The target was the ribosomal silencing factor RsfS from unclassified Acidobacteriota.

Target sequence: MRLPVPLDVAVRAALGRKAEDVVVLDLRKAADFADYFVLISGGNQRQLVAIADAVLDALRAEGRRPGHLAGYPRQEWILLDYGGFVVHVFTPRTRAFYDLERLWGGATRVEVAG

Starting antibody Fv, with each chain numbered sequentially: VH: QVQLQESGPGLVKPSETLSLTCTVSGFSIEFQILHWVRQAPGKGLEWLGVIYFIGLTSYNTPFTSRLTISVDTSKNQFSLKLSSVTAADTAVYYCARQKRRGFAHWGQGTLVTVSS VL: EIVLTQSPDFQSVTPKEKVTITCRASQSDEDYFHWYQQKPDQSPKLLIKHASTLVSGIPSRFSGSGSGTDFTLTINSLEAEDAATYYCQQDSYSSYTFGQGTKLEIK

Predicted complex (target, then binder):
Amino acid sequence: MRLPVPLDVAVRAALGRKAEDVVVLDLRKAADFADYFVLISGGNQRQLVAIADAVLDALRAEGRRPGHLAGYPRQEWILLDYGGFVVHVFTPRTRAFYDLERLWGGATRVEVAG
Amino acid sequence: QVQLQESGPGLVKPSETLSLTCTVSGFSIEFQILHWVRQAPGKGLEWLGVIYFIGLTSYNTPFTSRLTISVDTSKNQFSLKLSSVTAADTAVYYCARQKRRGFAHWGQGTLVTVSS
Amino acid sequence: EIVLTQSPDFQSVTPKEKVTITCRASQSDEDYFHWYQQKPDQSPKLLIKHASTLVSGIPSRFSGSGSGTDFTLTINSLEAEDAATYYCQQDSYSSYTFGQGTKLEIK
């Protein structure tokens, strides 16, 4: 399955910063608040910021800015709201706690890289 | 059909905490981007804050020290608490739902008056 | 901090005329802007999202345009029911800033 260009850009930027467990959820048939989630794990809060910054920079080079950043820079869940897609960067513990993947179990899951 | 409805006391004394609840129907609150907005009498709209997916909040800068937004998933409600209120906090308070971008659904609003 | 300045603050208008409302952002080259209509004693209603996308169910006499720091809401052939206060909103810079509003009244 081919990702839309902005999602592919975000995923590659995250992997360049040693992001783990990168998952794209296709929500187009499951929800009306976004078309995609990009879920990303980082080992600690500093790495979360580094990953988020890399995503922000790469998408800005593509002419895209998020409408809102939440949890940046201090929390263990950083959210980048691009409207049509939302990028989530969390520690594994925080990711497991919110379990966003399970909540949209009917969405199409696209694994990218581990 | 999506509905939002604000509830809470219409009168709050100065220096106390203003507390409001928004009851959501037509969707599960866990999967939403929800906002509080207020409008002082005769004035414009002022964004107060947002909660993403029941866990992540962000507040408008003037309110960061006084504002708390929280959610009760068992009641499908989210709440606003604004501490240390003054007459300047008298307003109609709205809850609103963001859909991708823009606030697509609004409650009816509830007037809160801060007065002795 | 973003400040949105609308112009005019108030306009008395005649039905069937073309009405133009502007919104200027204090610091932005290109942002997502939305327009809302608020009739007396009612909640705001989203009209235009993303500067120019008309929301489903909104009459086609409403249109939006602009980019960078200057945005415009246009009502072609005004109707009496369009008497309301109109707000622009920017949802960038981790903020959801509204303009001060433009009140339209029917002559």
């Amino acid at each position: 399955m081919r990702l839309p260009v902005p999602l592919d850009v975000a995923v590659r930027a995250a992997l360049g910063r040693k992001a783990e467990d990168v998952v794209v959820l296709d929500l187009r048939k499951a929800a009306d608040f976004a078309d995609y989630f990009v879920l990303i794990s980082g080992g600690n809060q500093r790495q979360l910021v580094a990953i988020a910054d890399a995503v922000l920079d790469a998408l800005r080079a593509e002419g895209r800015r998020p409408g809102h950043l939440a949890g940046y820079p201090r929390q263990e869940w950083i959210l980048l709201d691009y409207g049509g897609f939302v990028v989530h960067v969390f520690t594994p513990r925080t990711r497991a706690f919110y379990d966003l993947e399970r909540l949209w179990g009917g969405a199409t899951r696209v694994e990218v890289a581990g | 059909q999506v509905q939002l409805q604000e509830s809470g006391p219409g009168l709050v004394k100065p220096s106390e905490t203003l507390s409001l609840t928004c009851t959501v129907s037509g969707f599960s609150i866990e999967f939403q981007i929800l906002h509080w907005v207020r409008q002082a009498p005769g004035k414009g709209l002022e964004w107060l804050g947002v909660i993403y997916f029941i866990g992540l909040t962000s507040y408008n800068t003037p309110f960061t020290s006084r504002l708390t937004i929280s959610v009760d998933t068992s009641k499908n409600q989210f709440s606003l608490k604004l501490s240390s209120v003054t007459a300047a906090d008298t307003a109609v308070y709205y809850c609103a739902r963001q859909k991708r971008r823009g606030f697509a659904h609004w409650g009816q609003g509830t007037l809160v008056t801060v007065s002795s | 901090e973003i400040v949105l300045t609308q112009s005019p603050d108030f306009q008395s208008v005649t039905p069937k005329e073309k009405v133009t409302i502007t919104c200027r952002a204090s610091q932005s080259d290109e942002d997502y802007f939305h327009w809302y209509q608020q009739k007396p004693d009612q909640s705001p209603k989203l009209l235009i999202k993303h500067a120019s996308t008309l929301v489903s169910g909104i009459p086609s006499r409403f249109s939006g345009s602009g980019s960078g720091t200057d945005f415009t809401l246009t009502i072609n052939s005004l109707e009496a029911e369009d008497a309301a206060t109109y707000y622009c909103q920017q949802d960038s810079y981790s903020s959801y800033t509204f303009g001060q509003g433009t009140k339209l009244e029917i002559k």

Every structure and binding effect described here was predicted by computation, and none was measured in a laboratory.

Trial 1 introduced VH Q98R, which was predicted to improve binding. In CDR-H3, VH Gln98 had formed a hydrogen bond with the target's Asp81, and the arginine turned this into a salt bridge. Nearby, VH Arg100 moved its backbone hydrogen bond from target Phe33 to Asp32. The likely benefit was that an acidic side chain on a target strand now had a positively charged partner. This design became the current lead.

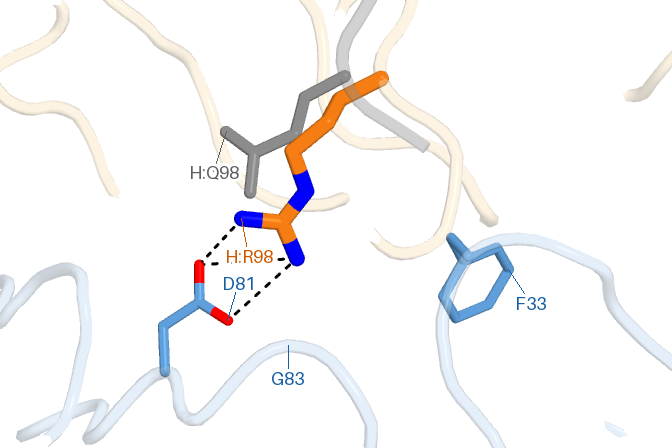
VH Q98R is shown with the old side chain in gray, the new one in orange, and target Phe33, Asp81 and Gly83 in blue. In every panel, a dashed line is a polar contact in that particular model; the text goes by what most predictions agree on, which may be fewer bonds.

In trial 2, VH F53H gave a far poorer predicted binder. From CDR-H2, VH Phe53 had nestled among the target's Phe33, Phe37, Trp77, Leu79, His88 and Trp104, whereas histidine made no lasting contact. Histidine is also aromatic, but it is smaller and more polar, which probably suited this largely hydrophobic pocket badly. The current lead kept its phenylalanine.

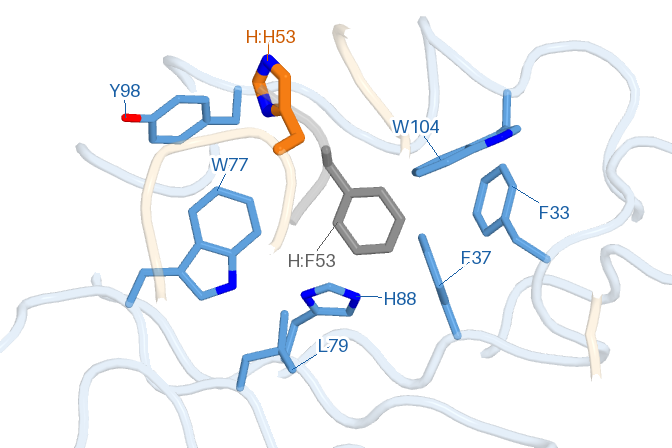
VH F53H is shown among target Phe33, Phe37, Trp77, Leu79, His88 and Trp104.

Trial 3 moved to CDR-L3 with VL Y93P, and this was computed to be favorable. VL Tyr93 had rested against target Arg65 and shared a backbone hydrogen bond with Gly67. The proline lay against target Leu69 instead, with its backbone bonded to His68 and to the backbone of Leu69. Its neighbor, VL Ser92, gained backbone bonds to target Gly67 and His68, while VL Ser94 lost one to Gly67. Proline restricts a loop's shape and can still accept a hydrogen bond through its carbonyl, so it may have held the loop in better register with this target strand. The mutation joined VH Q98R in the current lead.

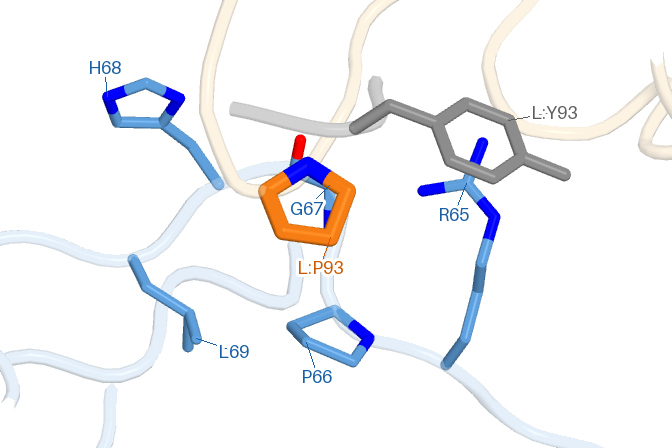
VL Y93P appears beside the target segment from Arg65 to Leu69.

Next door, VL S92D in trial 4 left predicted binding about the same. Aspartate made the same hydrogen bonds to target Gly67 and His68 as serine had. Those bonds used the binder's main chain, which probably explains why the side chain mattered little. The mutation was not kept.

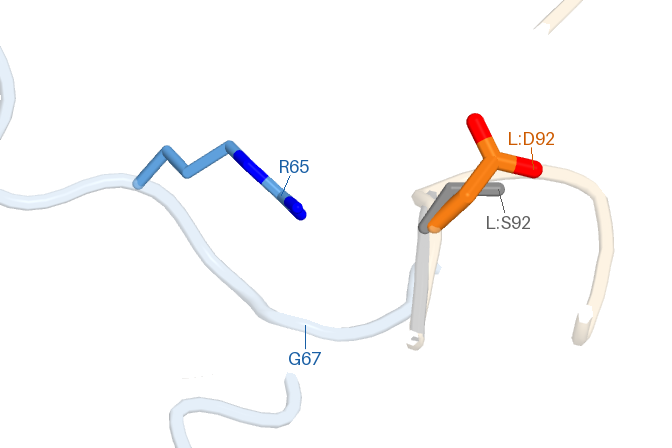
VL S92D is drawn with target Arg65 and Gly67.

Trial 5 combined VH F31K + VH F53Y and produced a better predicted binder. In CDR-H1, VH Phe31 had leaned on target Leu103 and Trp104. Lysine preserved those contacts and added a hydrogen bond to the Leu103 backbone, as a long hydrocarbon stem with an amine at its tip can do. In the pocket, VH Tyr53 retained the phenylalanine's contacts, reached target Leu100 and formed a hydrogen bond with His88. Each mutation thus added a polar interaction while keeping nonpolar contact, but because they arrived together, neither could be given the credit alone. Both entered the current lead.

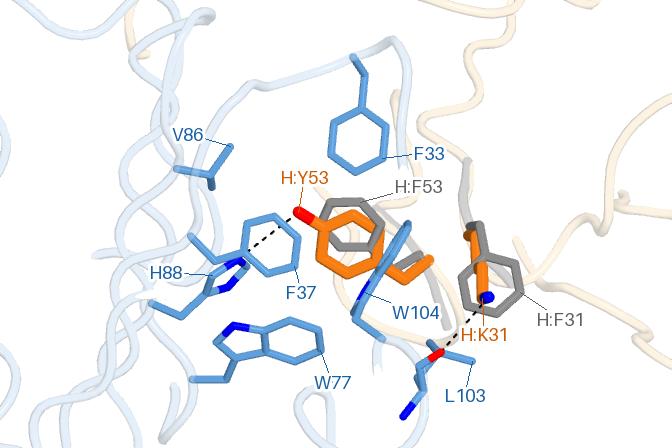
VH F31K + VH F53Y are shown with target Phe33, Phe37, Trp77, His88, Leu103 and Trp104.

Trial 6, VH K31F + VH R97H, was predicted to impair binding. The restored phenylalanine touched target Phe33, Leu103 and Trp104 but lacked the lysine's hydrogen bond. In CDR-H3, VH Arg97 had formed a salt bridge with target Asp32, and histidine found no stable partner. VH Lys99 picked up a bridge to Asp32, while VH Tyr53 lost its bond to target His88. The lost polar interactions were a plausible cause, though either mutation or both could have been responsible. The pair was dropped.

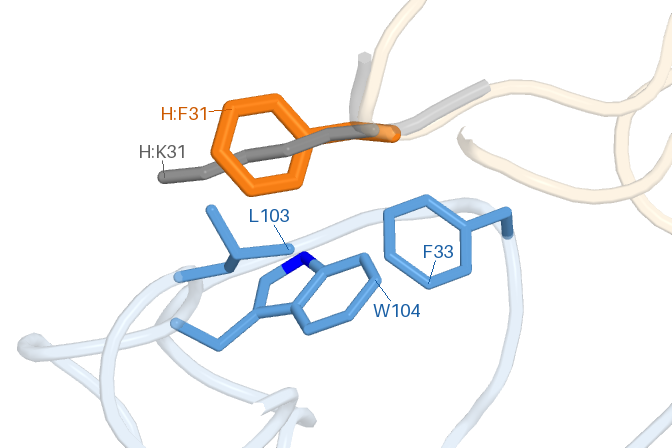
VH K31F is drawn next to target Phe33, Leu103 and Trp104.

With VH Y52N, trial 7 was computed to be strongly unfavorable. VH Tyr52 in CDR-H2 had covered target Ala70, Leu79 and Asp81 and formed a hydrogen bond with that aspartate. Asparagine only grazed Leu79, and the neighboring VH Tyr53 lost contact with target Trp77. A short amide apparently could not replace a broad ring lying across the target's strands. The current lead stood.

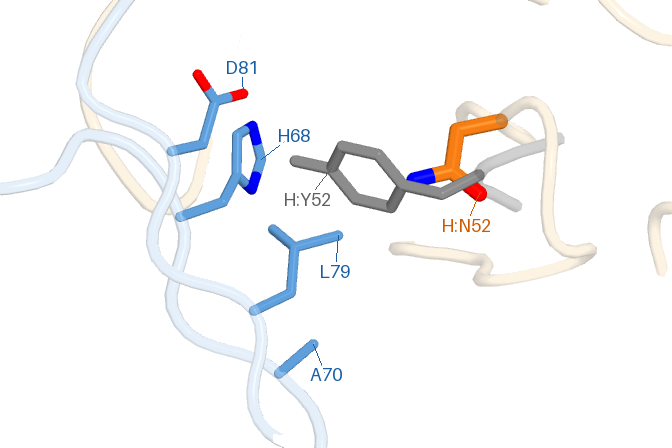
VH Y52N is shown with target His68, Ala70, Leu79 and Asp81.

Trial 8 paired VH R100D + VL Y32W, with no appreciable change in predicted binding. Aspartate at VH 100 kept the backbone bond to target Asp32 but gave up the arginine's salt bridge to Asp35 and its contact with Gly84. In CDR-L1, VL Tyr32 had bonded to the backbones of target Arg65, Gly67 and Tyr82. Tryptophan retained only the Arg65 bond, while spreading onto Asp81, Tyr82 and Gly83, and VH Tyr52 lost its hold on Asp81. The larger ring may have offset these losses, or each mutation may have mattered little. Neither was carried forward.

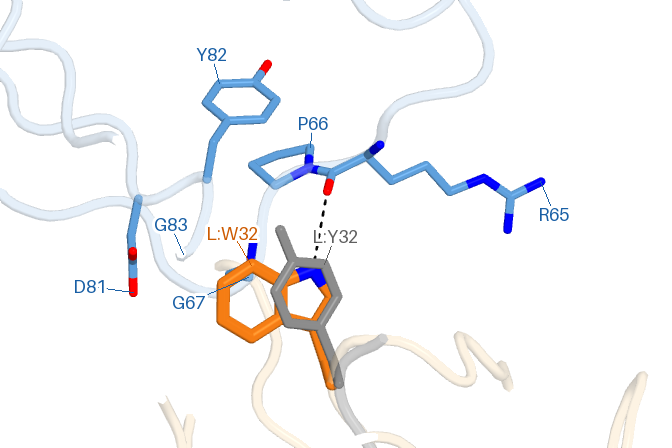
VL Y32W appears with target Arg65, Pro66, Gly67, Asp81, Tyr82 and Gly83.

In trial 9, VH S58H + VH R98D was expected to hurt binding severely. VH Ser58 in CDR-H2 had touched target His68 and Ala70 and formed a hydrogen bond with His68, whereas histidine merely rested against His68. Aspartate at VH 98 lost the salt bridge to target Asp81 and made no lasting contact in its place. Repulsion between the acids was a reasonable suspect, consistent with trial 1, although the bulkier residue at VH 58 could also have contributed. Both mutations were discarded.

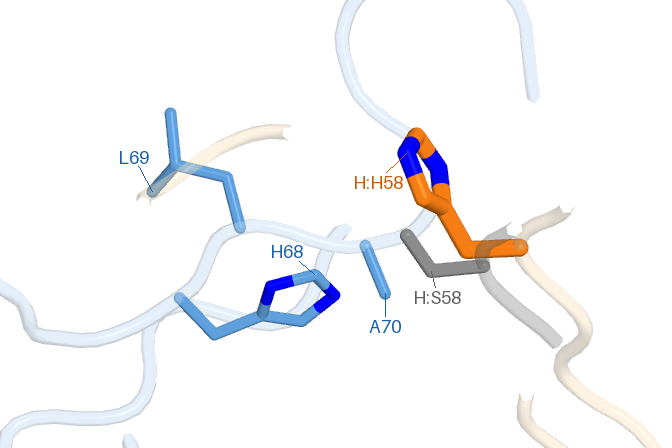
VH S58H is drawn beside target His68, Leu69 and Ala70.

Trial 10 made VH K99P + VL Y32N, and the result was a poorer predicted binder. Proline in CDR-H3 touched target Asp32 as the lysine had. Asparagine at VL 32, however, only brushed target Arg65, Pro66 and Gly67 and made none of the tyrosine's hydrogen bonds. The salt bridge from VH Arg98 to target Asp81 also disappeared. The cost might have come from removing the aromatic ring, from proline reshaping CDR-H3, or from both. The current lead was unchanged.

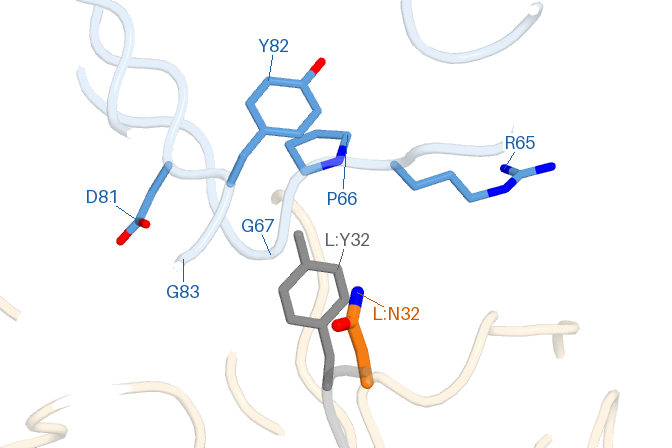
VL Y32N is shown near target Arg65 to Gly67 and Asp81 to Gly83.

For trial 11, VH Y53F + VL D29N was computed to be roughly neutral. Phenylalanine still occupied the pocket, losing the hydrogen bond to target His88 and contact with Leu79 and Leu100 while gaining Trp104. In CDR-L1, VL Asp29 had formed a salt bridge with target Arg65, and asparagine bonded to the Pro66 backbone instead. Taken with trial 2, this suggested that a large, mostly nonpolar ring at VH 53 mattered more than the hydroxyl, though the second mutation clouded the comparison. The pair was not adopted.

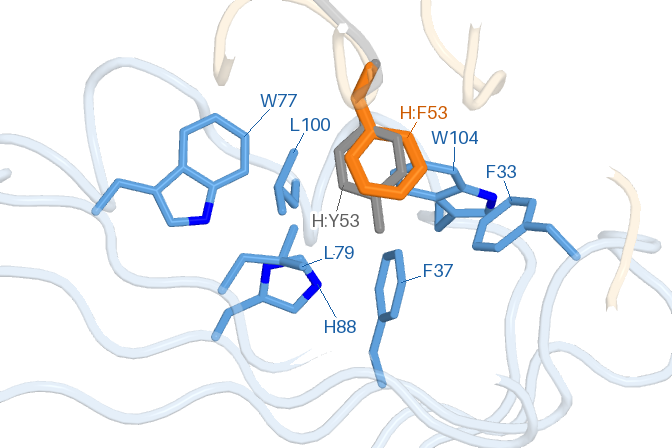
VH Y53F appears among target Phe33, Phe37, Trp77, Leu79, His88, Leu100 and Trp104.

Trial 12, VH R100S + VL S92Q, gave a predicted binder on a par with the current lead. Serine at VH 100 lost the salt bridge to target Asp35 and the contact with Gly84 but preserved the backbone bond to Asp32. Glutamine at VL 92 likewise kept the backbone bonds to target Gly67 and His68. As in trials 4 and 8, these positions seemed to work chiefly through their main chains. Neither mutation was retained.

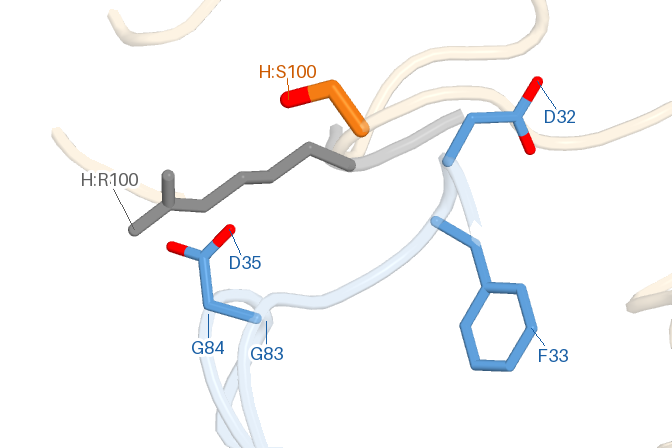
VH R100S is drawn with target Asp32, Phe33, Asp35, Gly83 and Gly84.

In trial 13, VH I33L was predicted to impair binding. Both isoleucine and leucine at this CDR-H1 position touched the target's Phe33, so the contacts did not explain the result. Isoleucine branches closer to the backbone, and a difference in local fit was one possibility. The current lead kept VH Ile33.

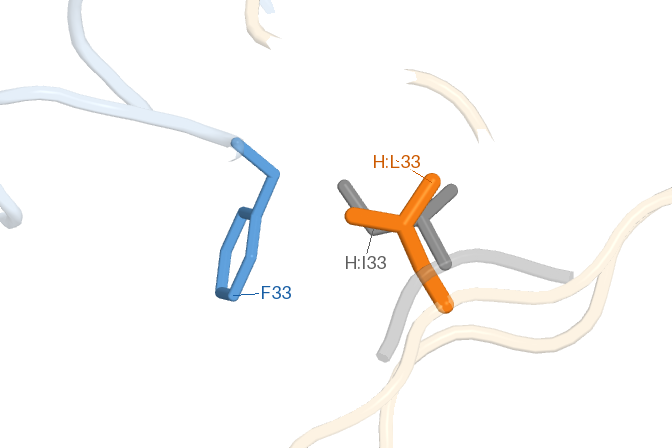
VH I33L is shown beside target Phe33.

VL D91N, in trial 14, was expected neither to help nor to hurt. Like the aspartate, asparagine at this CDR-L3 position lay against target Gly67 and bonded to Arg65 through its own backbone. The negative charge therefore seemed dispensable, but removing it offered no gain, and the aspartate stayed.

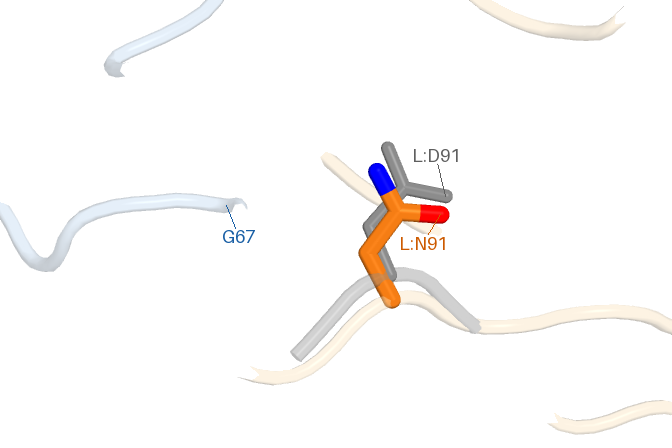
VL D91N appears next to target Gly67.

Trial 15 introduced VL D29T, and predicted binding held about level. Threonine gave up the aspartate's salt bridge and scarcely reached target Arg65. As in trial 11, losing this bridge carried no evident penalty, perhaps because water competes well for charged groups at the edge of an interface. The mutation was left out.

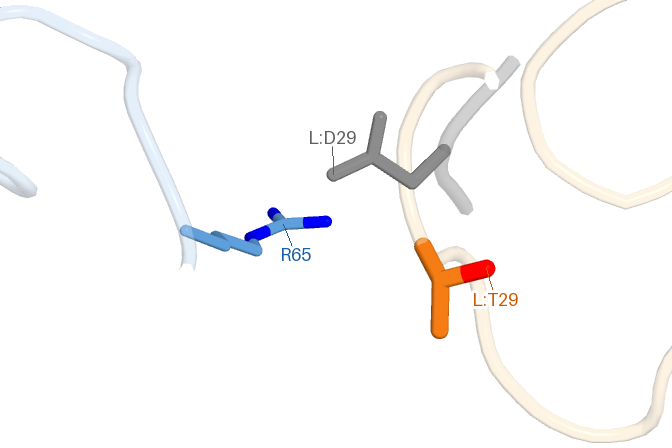
VL D29T is drawn with target Arg65.

Trial 16 combined VH I54K + VL D91N, which made little difference to predicted binding. VH Ile54 in CDR-H2 had touched target Tyr98. Lysine kept that contact, bonded to the Tyr98 backbone and reached target Leu103. Meanwhile, VL Asn91 lost the backbone bond to target Arg65 and only skimmed Gly67, and VL Asp29 lost its bridge to Arg65. The gains and losses may have been minor or may have cancelled, and the current lead remained in place.

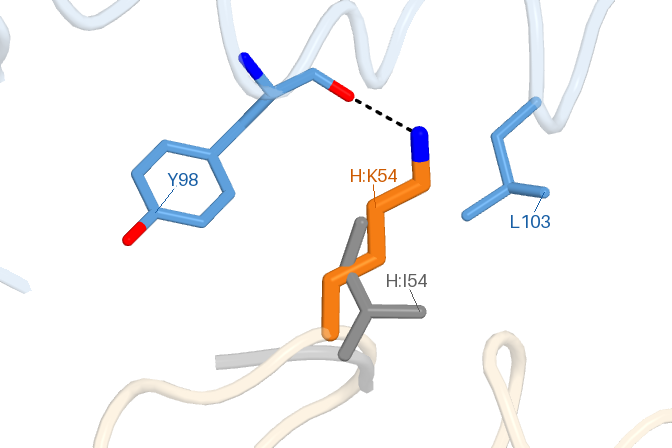
VH I54K is shown with target Tyr98 and Leu103.

The best design overall was therefore the one from trial 5, carrying VH F31K + VH F53Y + VH Q98R + VL Y93P. It was a far better predicted binder than the starting Fv, and its interface was modelled with confidence.

Final sequence: VH: QVQLQESGPGLVKPSETLSLTCTVSGFSIEKQILHWVRQAPGKGLEWLGVIYYIGLTSYNTPFTSRLTISVDTSKNQFSLKLSSVTAADTAVYYCARRKRRGFAHWGQGTLVTVSS VL: EIVLTQSPDFQSVTPKEKVTITCRASQSDEDYFHWYQQKPDQSPKLLIKHASTLVSGIPSRFSGSGSGTDFTLTINSLEAEDAATYYCQQDSPSSYTFGQGTKLEIK

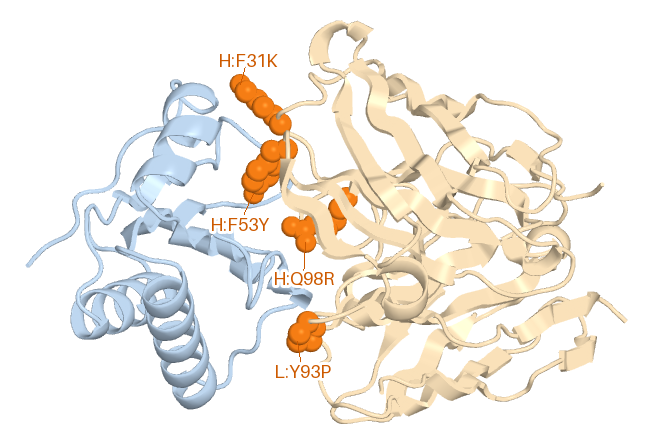
The whole final complex is shown with the target in pale blue, the binder in pale orange and the side chains that differ from the start as orange spheres.

Taken together, the predictions favored a binder anchored by aromatic residues in CDR-H2. That meant tyrosine at VH 52, across target Ala70, Leu79 and Asp81, and tyrosine or phenylalanine at VH 53, in the pocket around target Phe33, Phe37, Trp77 and His88. They also favored arginine at VH 98 opposite target Asp81, isoleucine at VH 33 against target Phe33, and proline at VL 93, where CDR-L3 met the target strand from Gly67 to Leu69. With less certainty, because the evidence came from paired mutations, they supported lysine at VH 31, serine at VH 58, arginine at VH 97 and a large aromatic residue at VL 32.

The predictions left room for variation at VH 100, VL 91 and VL 92, whose hydrogen bonds came from the backbone, and at VL 29, whose salt bridge appeared expendable. They weighed most heavily against smaller polar residues at VH 52 or VH 53, and against a design that combined histidine at VH 58 with an acid at VH 98, facing the target's Asp81.